# Side-chain swaps in a minibinder against ribosomal protein bS16

Target sequence: MLMIRLKGIGKKHQRSFRLVIQEKRSKLLGKFIEDLGWYNPHTNKSEISKDRVAHWIKVGAQPSMTVAQVLKKAKIPVPAGIKTSKTYAPKKVVEVSAK

Starting binder sequence: DEFEEELIARFRDEDGDRLEIWYVPNTPFVFLDLEINGEEYEEPILVNKDGEVEFSEDDFEDEDVERLVEKFLREYEAAQ

Structure prediction before any mutation:
């Protein structure tokens, strides 16, 4: 299954993301099919190829929930029916160790 | 080009795999920094308007990442 997902780049305090088209669970190869642009969560700036995103969605690629939110901010159409997340709610600094 | 990131969680499981959650202030995002069997992963996750971490198991590309996150959430909830 093809997905549009964020791929992290950079280091702590200087991170940004590339939007990539990639096969689900393809970590073994670590490769992506196409680079669709970038998004910086710190500045909320982006350069995303709207035409390439639209193409891949048309052929059935699924944006992750996080990508869907980025695309909405960039005014790029998002397919209906993106899966609803389960909400987990840690809200404060915690340190947890398994037994 | 330095940006503020705030550590909000640190977790290490019984196998020595680790997870950290870093919040990007004034945005809806956190980063998950993970190390699983010596391999590092970074996953962006949407924080809802109330500052809660919000994600779907379907958003994780890797089953090992999903498993580590689920372990963390179970231990976190048990400690409440």
């Amino acid at each position: 299954m093809l997905m549009i997902r964020l791929k992290g780049i950079g280091k702590k305090h200087q991170r940004s993301f590339r939007l990539v088209i990639q096969e689900k669970r393809s970590k073994l190869l670590g490769k992506f099919i196409e680079d669709l642009g970038w998004y910086n969560p710190h500045t909320n700036k982006s350069e995303i190829s709207k035409d390439r995103v639209a193409h891949w969605i048309k052929v059935g690629a699924q944006p992750s929930m996080t990508v869907a939110q980025v695309l909405k901010k960039a005014k790029i159409p998002v397919p209906a029916g993106i899966k609803t997340s389960k909400t987990y709610a840690p809200k404060k600094v915690v340190e947890v160790s398994a037994k | 080009d330095e940006f503020e990131e705030e550590l909000i969680a640190r977790f290490r499981d019984e196998d020595g795999d680790r997870l950290e959650i870093w919040y990007v202030p004034n945005t809806p995002f956190v980063f998950l920094d993970l190390e699983i069997n010596g391999e590092e992963y970074e996953e962006p996750i949407l924080v809802n308007k109330d500052g809660e971490v919000e994600f779907s198991e379907d958003d994780f590309e890797d089953e090992d990442v999903e498993r580590l996150v689920e372990k963390f959430l179970r231990e976190y909830e048990a400690a409440q």

The target is the small ribosomal subunit protein bS16 from candidate phyla bacteria. The site considered here spans its N-terminal strands, the basic loop around K12 to R15, the segment from Y39 to T43, the helix bearing M65 to K73, and the C-terminal tail. The binder is an 80-residue minibinder whose starting form cannot be placed reliably on this surface.

All structures and binding outcomes below come from computation, and none has been measured. Each candidate carries one or more swaps in the binder and is compared with the parent, the best design up to that point.

## F55A/E61V/Y76R

Our model estimates that F55A/E61V/Y76R diminishes binding. The swaps remove aromatic rings from the binder's fifth strand and helix, and an acid from a loop. Neither parent nor candidate has a dependable pose, so contacts cannot explain the decline.

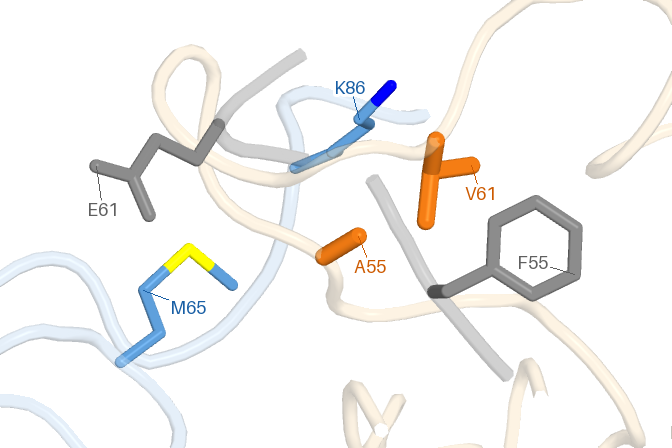
E61V/F55A near target M65 and K86, with the old binder laid onto the new pose, old side chains gray, new ones orange and target residues blue. Dashes in these pictures mark polar contacts in a single prediction; the description keeps to bonds found in a majority of the models.

## F29I/V53I/E63Y

Judged against the parent, F29I/V53I/E63Y confers little change in predicted binding. A pose does emerge: binder I29 rests against target Y39 and P41, binder I53 pairs its backbone with target Y88, and binder Y63 meets target R25. These contacts bring no clear advantage, and the parent stays.

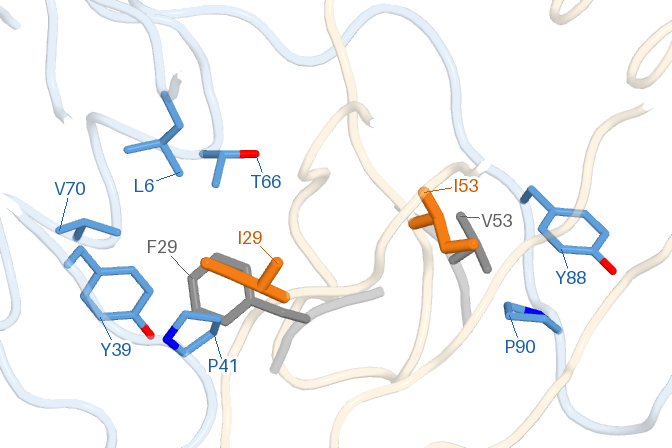
F29I/V53I with target Y39, P41, Y88 and P90.

## D59S/L73F

D59S/L73F is computed to have a roughly neutral influence on binding. The binder loses a loop charge and gains a ring in its helix, but its placement remains uncertain, leaving no contacts to interpret.

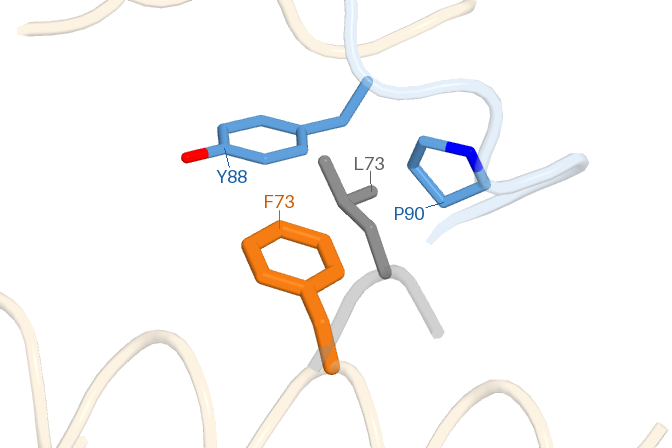
L73F with target Y88 and P90.

## E42I/D62S

Variant E42I/D62S behaves in the model as an improved binder and becomes the parent. The complex now has a defined pose. In the binder's fourth strand, I42 forms a backbone hydrogen bond with target G8 and lies against target G8, I9 and R15, while binder S62 only grazes target L29.

Isoleucine favors strand geometry and offers a nonpolar surface, which plausibly suits this patch better than glutamate. The swaps arrive together, however, so their shares are unknown.

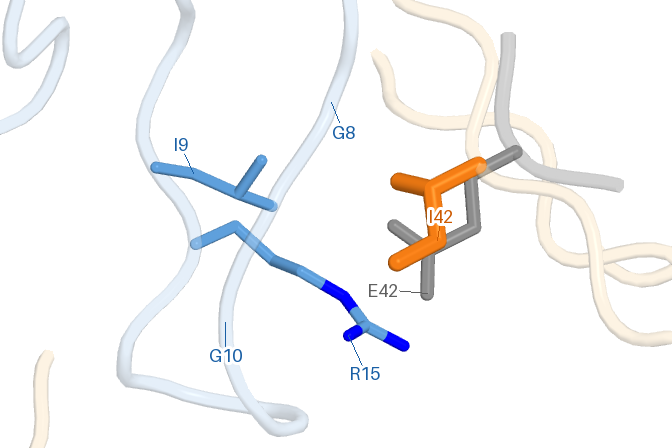
E42I with target G8, I9, G10 and R15.

## F31L/D33Q/E52I

Against the parent, F31L/D33Q/E52I likely loses on binding. In the binder's third strand, F31 spans target R15, S16, F17 and P41, whereas leucine reaches only F17. Binder D33 trades its salt bridge with target R15 for a hydrogen bond from glutamine, and position 52 moves from target Y88 to A89. Reduced coverage and lost charge pairing may both contribute.

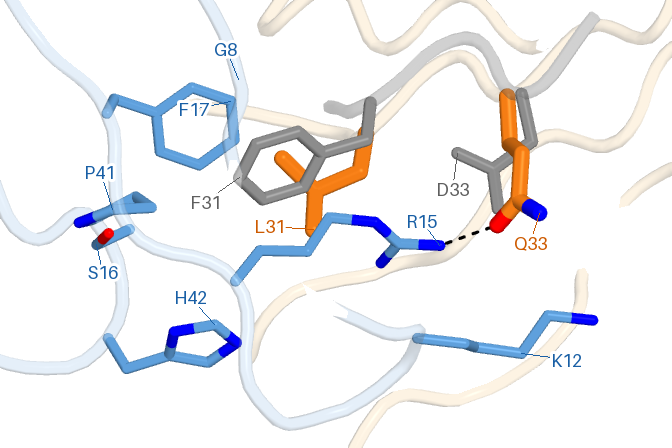
F31L/D33Q with target R15, S16, F17 and P41.

## I21V/Y41I/P44E

Checked in silico, I21V/Y41I/P44E looks like a severe downgrade, with no reliable pose. In the parent's fourth strand, Y41 lies against target L29 and P44 against target L6 and F17, while binder I21 has no lasting contact. Placing a carboxylate beside those last nonpolar target residues could be costly, though losing the tyrosine may matter too.

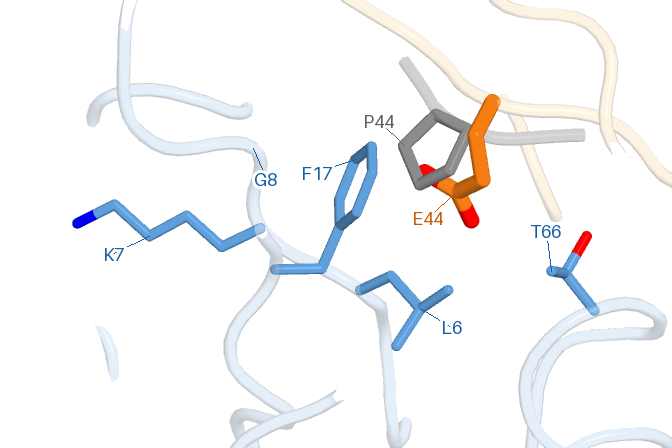
P44E with target L6, F17 and T66.

## V24L/I42M/S62A

Our model estimates that V24L/I42M/S62A leaves binding about the same. Binder M42 keeps the backbone bond to target G8 and the contact with G8 and I9, but loses R15. Binder L24 adds target P41 to its existing contact with H42, and binder A62 leaves the interface. Position 42 thus appears to accept an unbranched hydrophobic residue too. The parent is retained.

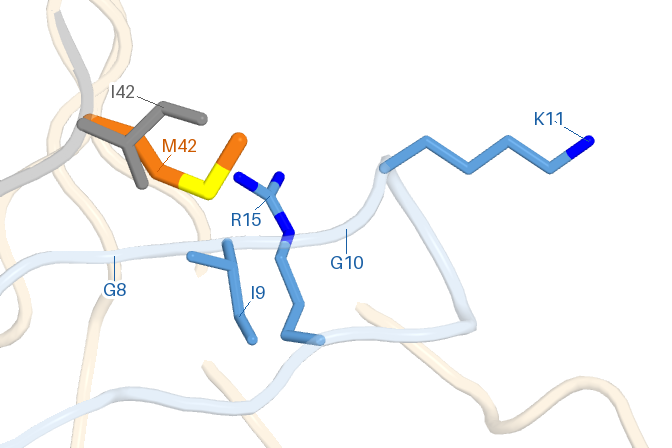
I42M with target G8, I9 and R15.

## F3L/E5K/F55H

Judged against the parent, F3L/E5K/F55H confers greatly diminished predicted binding, and the pose becomes uncertain. In the parent's N-terminal loop, F3 bonds to the backbone of target H13 and lies against H13, H42 and T43. Binder E5 hydrogen-bonds to target H13 and H42 beside R15, whereas binder F55 is peripheral.

Removing the ring and bringing a positive charge toward the target's basic loop could each disrupt this attachment.

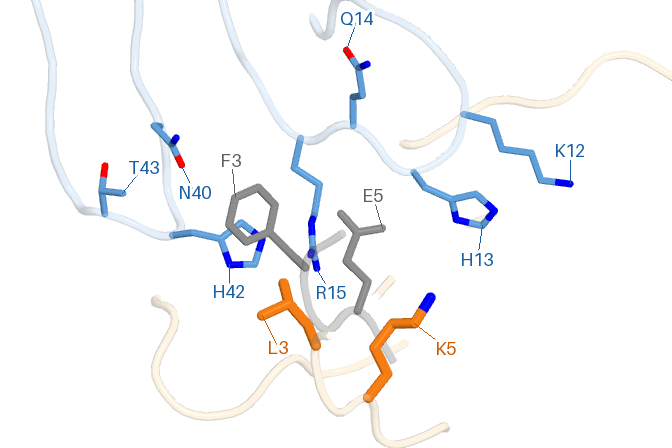
F3L/E5K with target H13, R15, H42 and T43.

## F11P/V53Q

F11P/V53Q is predicted to disfavor binding, and the model can no longer settle on a pose. In the parent's first strand, F11 covers target V96, S97 and A98, and binder V53 skims target T87, Y88 and P90. Proline removes the ring and lacks a backbone amide hydrogen, so it may distort the strand that meets the target's tail.

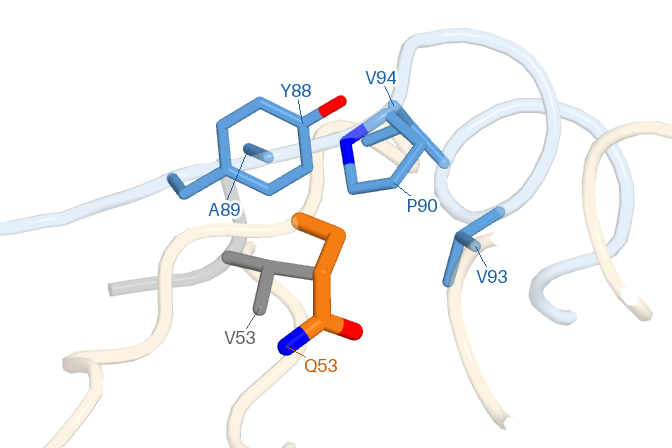
V53Q with target Y88, A89, P90 and V94.

## E2Q/E20T/F31L

Variant E2Q/E20T/F31L behaves in the model as a compromised binder. Binder position 2 still meets target H13, but threonine at position 20 gives up the salt bridge with target K12. Binder L31 keeps target R15 and F17 while losing S16 and P41. Both candidates carrying F31L fare worse, suggesting a preference for the broad ring, although neither isolates it.

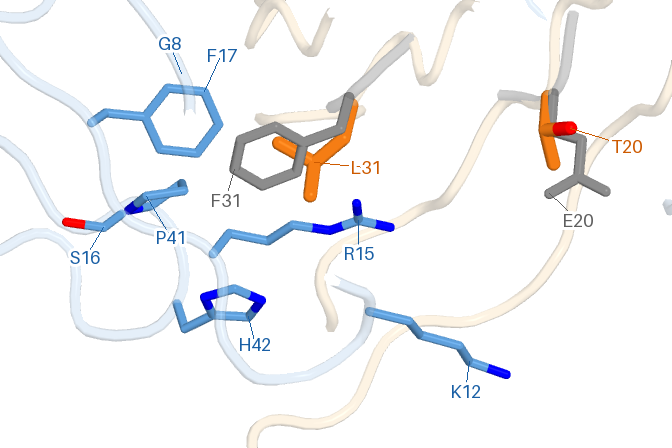
F31L/E20T with target K12, R15, S16, F17 and P41.

## R10K/F11Y/W22Y

Against the parent, R10K/F11Y/W22Y likely ties on binding. The pose shifts, and binder positions 10 and 11 disengage from the target's tail, losing backbone bonds to V94 and V96 and a salt bridge with E95. Binder Y22 keeps tryptophan's contact with target K12 and adds a hydrogen bond, while binder E5 gains a salt bridge with target R15. These gains may offset the losses, and the parent stays.

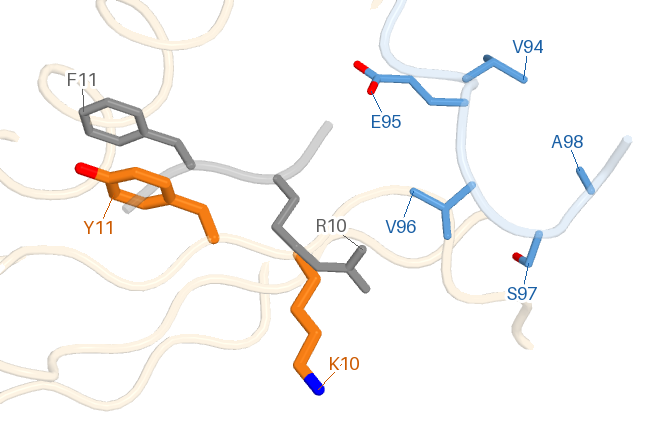
R10K/F11Y with target V94, E95, V96 and A98.

## P28A/Y76W/A79Q

Checked in silico, P28A/Y76W/A79Q looks like a binding upgrade, and it becomes the parent. In the binder's helix, Y76 touches target V94, whereas the larger W76 reaches both P90 and V94. Binder Q79 brushes target V96, and binder A28 surrenders most of proline's contact with target Q69 and K73. Binder E5 also gains a salt bridge with target R15.

Better coverage of the tail's nonpolar residues is a reasonable explanation, but tryptophan cannot take sole credit.

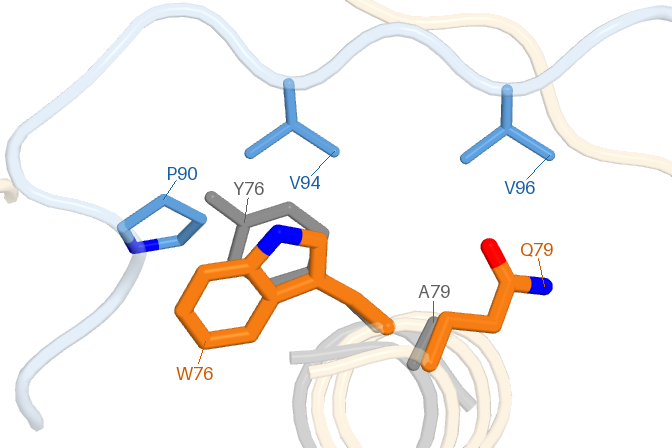
Y76W/A79Q with target P90, V94 and V96, the old binder laid onto the new pose.

## E5S/R10M

Our model estimates that E5S/R10M sharply diminishes binding. Binder S5 still hydrogen-bonds to target H13 and H42 but loses all of glutamate's contact with R15. Nearby, binder F3 loses its backbone bonds to target H13. Binder position 10 is marginal before and after.

The previous parent lacked the salt bridge to target R15, so wider loosening of the binder's N-terminal loop seems a likelier cause than that bridge alone.

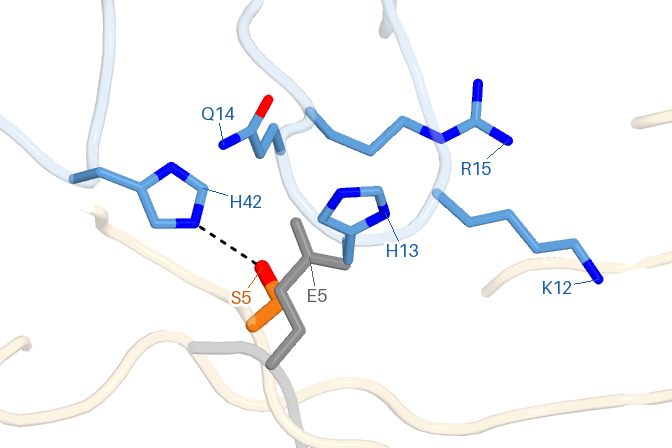
E5S with target H13, R15 and H42.

## F3Q/F29I

Judged against the parent, F3Q/F29I confers diminished predicted binding. The pose shifts, and binder Q3 keeps none of phenylalanine's contacts with target H13, H42 and T43. Binder F29 reaches target F17, Y39, P41 and V70, but isoleucine retains only Y39.

Both rings seem to cover surfaces that their replacements cannot. F29I appeared earlier in a neutral candidate, but that parent had no established interface to lose.

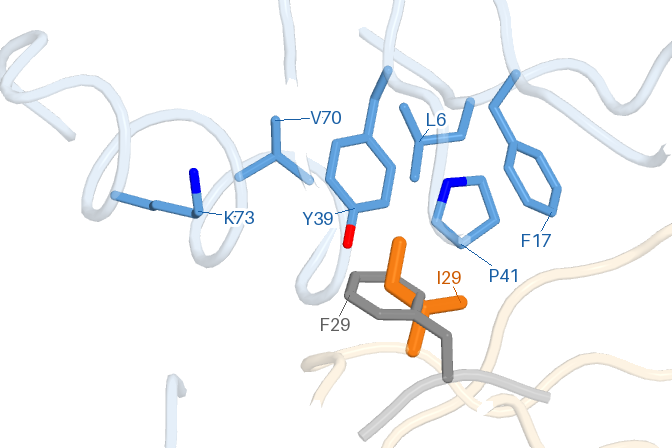
F29I with target F17, Y39, P41 and V70.

## E43F/P44S

E43F/P44S has a roughly neutral influence on computed binding and is not carried forward. Binder F43 loses the salt bridge with target R5 and finds no new partner. Binder S44 still meets target L6 and F17, though no longer T66. Neither that bridge nor proline appears essential, and the contrast with P44E hints that position 44 prefers a small, uncharged residue.

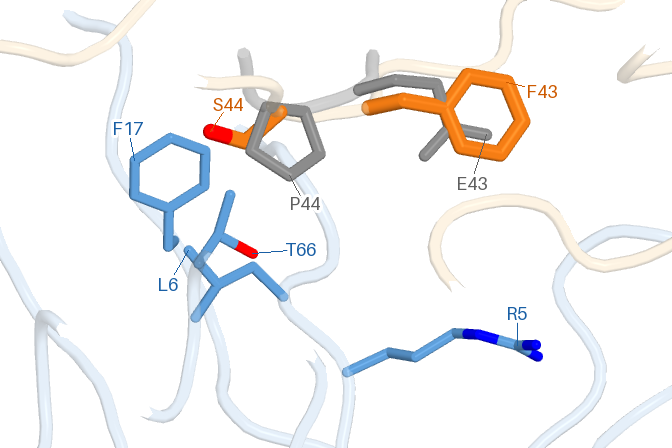
P44S/E43F with target R5, L6, F17 and T66.

## I8P/E43A/E54D

Variant I8P/E43A/E54D behaves in the model as a badly compromised binder, without a trustworthy pose. In the parent, I8 pairs its backbone with target V94, E43 forms a salt bridge with target R5, and E54 only skirts target M65 and K86. Since the preceding candidate tolerates losing that bridge, suspicion falls on proline, which may again deform the binder's first strand.

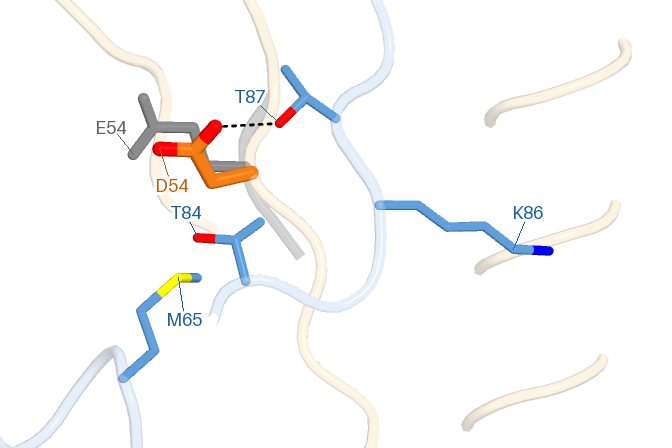
E54D with target M65, T84, K86 and T87.

## F3Y

Against the parent, F3Y likely ties on binding. Tyrosine preserves the backbone bonds to target H13 and the contacts with H42 and T43. It also leans on target H13 and hydrogen-bonds to N40. This lone swap suggests that either ring serves and that the extra bond adds little, so phenylalanine stays.

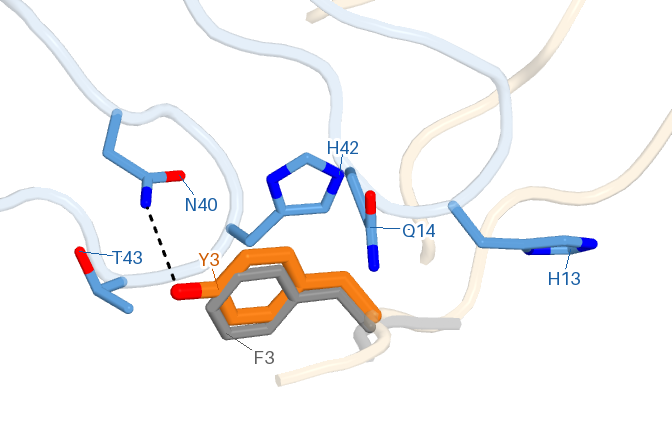
F3Y with target H13, N40, H42 and T43.

## R10Y/F55W/E66D

Checked in silico, R10Y/F55W/E66D looks like a wash. Where arginine only brushes the tail, binder Y10 lies against target E95 and pairs its backbone with V96. Binder position 55 remains peripheral, and binder D66 preserves the salt bridge with target R25. Losses elsewhere, including binder E5 and W22 contacts with target R15, may cancel the gain. The parent is unchanged.

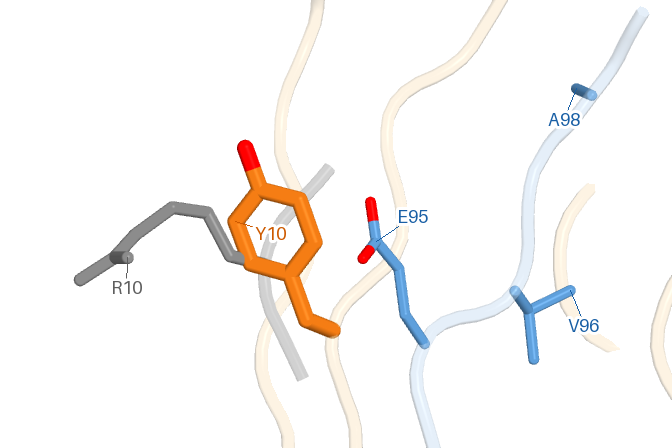
R10Y with target E95, V96 and A98.

## I45A

Our model estimates that I45A boosts binding, and it becomes the parent. In the binder's fourth strand, isoleucine has no persistent target contact, and alanine only grazes target T66. Elsewhere, binder F3 gains contact with target H13, I8 with target K91, and E20 a salt bridge with target K12, while binder E5 loses target R15.

The gain belongs to this one swap, yet its own contact hardly explains it. Removing bulk may let the binder seat itself differently.

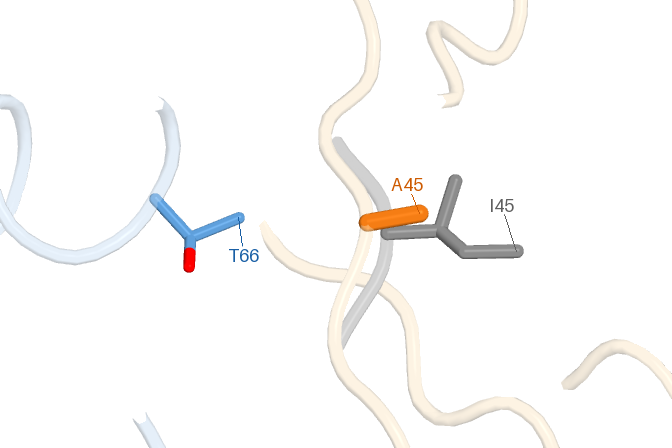
I45A with target T66.

## The resulting design

The best design overall carries P28A/E42I/I45A/D62S/Y76W/A79Q. It has a confidently modelled interface and is predicted to bind far better than the starting design.

Final binder sequence: DEFEEELIARFRDEDGDRLEIWYVPNTAFVFLDLEINGEEYIEPALVNKDGEVEFSEDDFESEDVERLVEKFLREWEAQQ

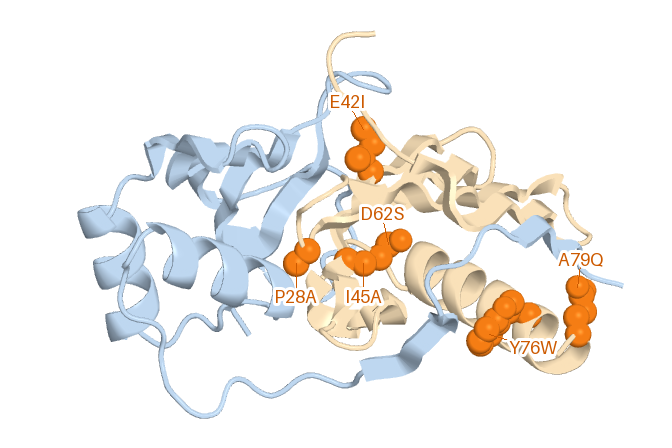
The whole final complex, with the target pale blue, the binder pale orange and side chains that differ from the start as orange spheres.

## What the target wants from a binder

The predictions favor backbone pairing supported by nonpolar side chains. Binder I8, R10 and R12 pair with the target's tail from V94 to A98, and binder V53 and F55 with target A89 and T87. Binder W76 covers target A89, P90, V94 and V96. At the target's G8 and I9, binder position 42 suits isoleucine or methionine, with a small, uncharged residue at 44 and alanine at 45.

Aromatic rings are favored at binder position 3, against target H13, H42 and T43, and at positions 29 and 31, which share target P41 and extend to Y39 and F17 respectively. Acids at binder positions 5, 20 and 33 suit the basic loop, meeting target H13, K12 and R15 respectively, although individual salt bridges can be dispensable.

The predictions argue against proline in the binder's first strand, lysine or serine at position 5, glutamate at 44, and nonaromatic replacements at 3, 29 and 31. Because these swaps were tested alongside others, each warning remains an inference about the individual position.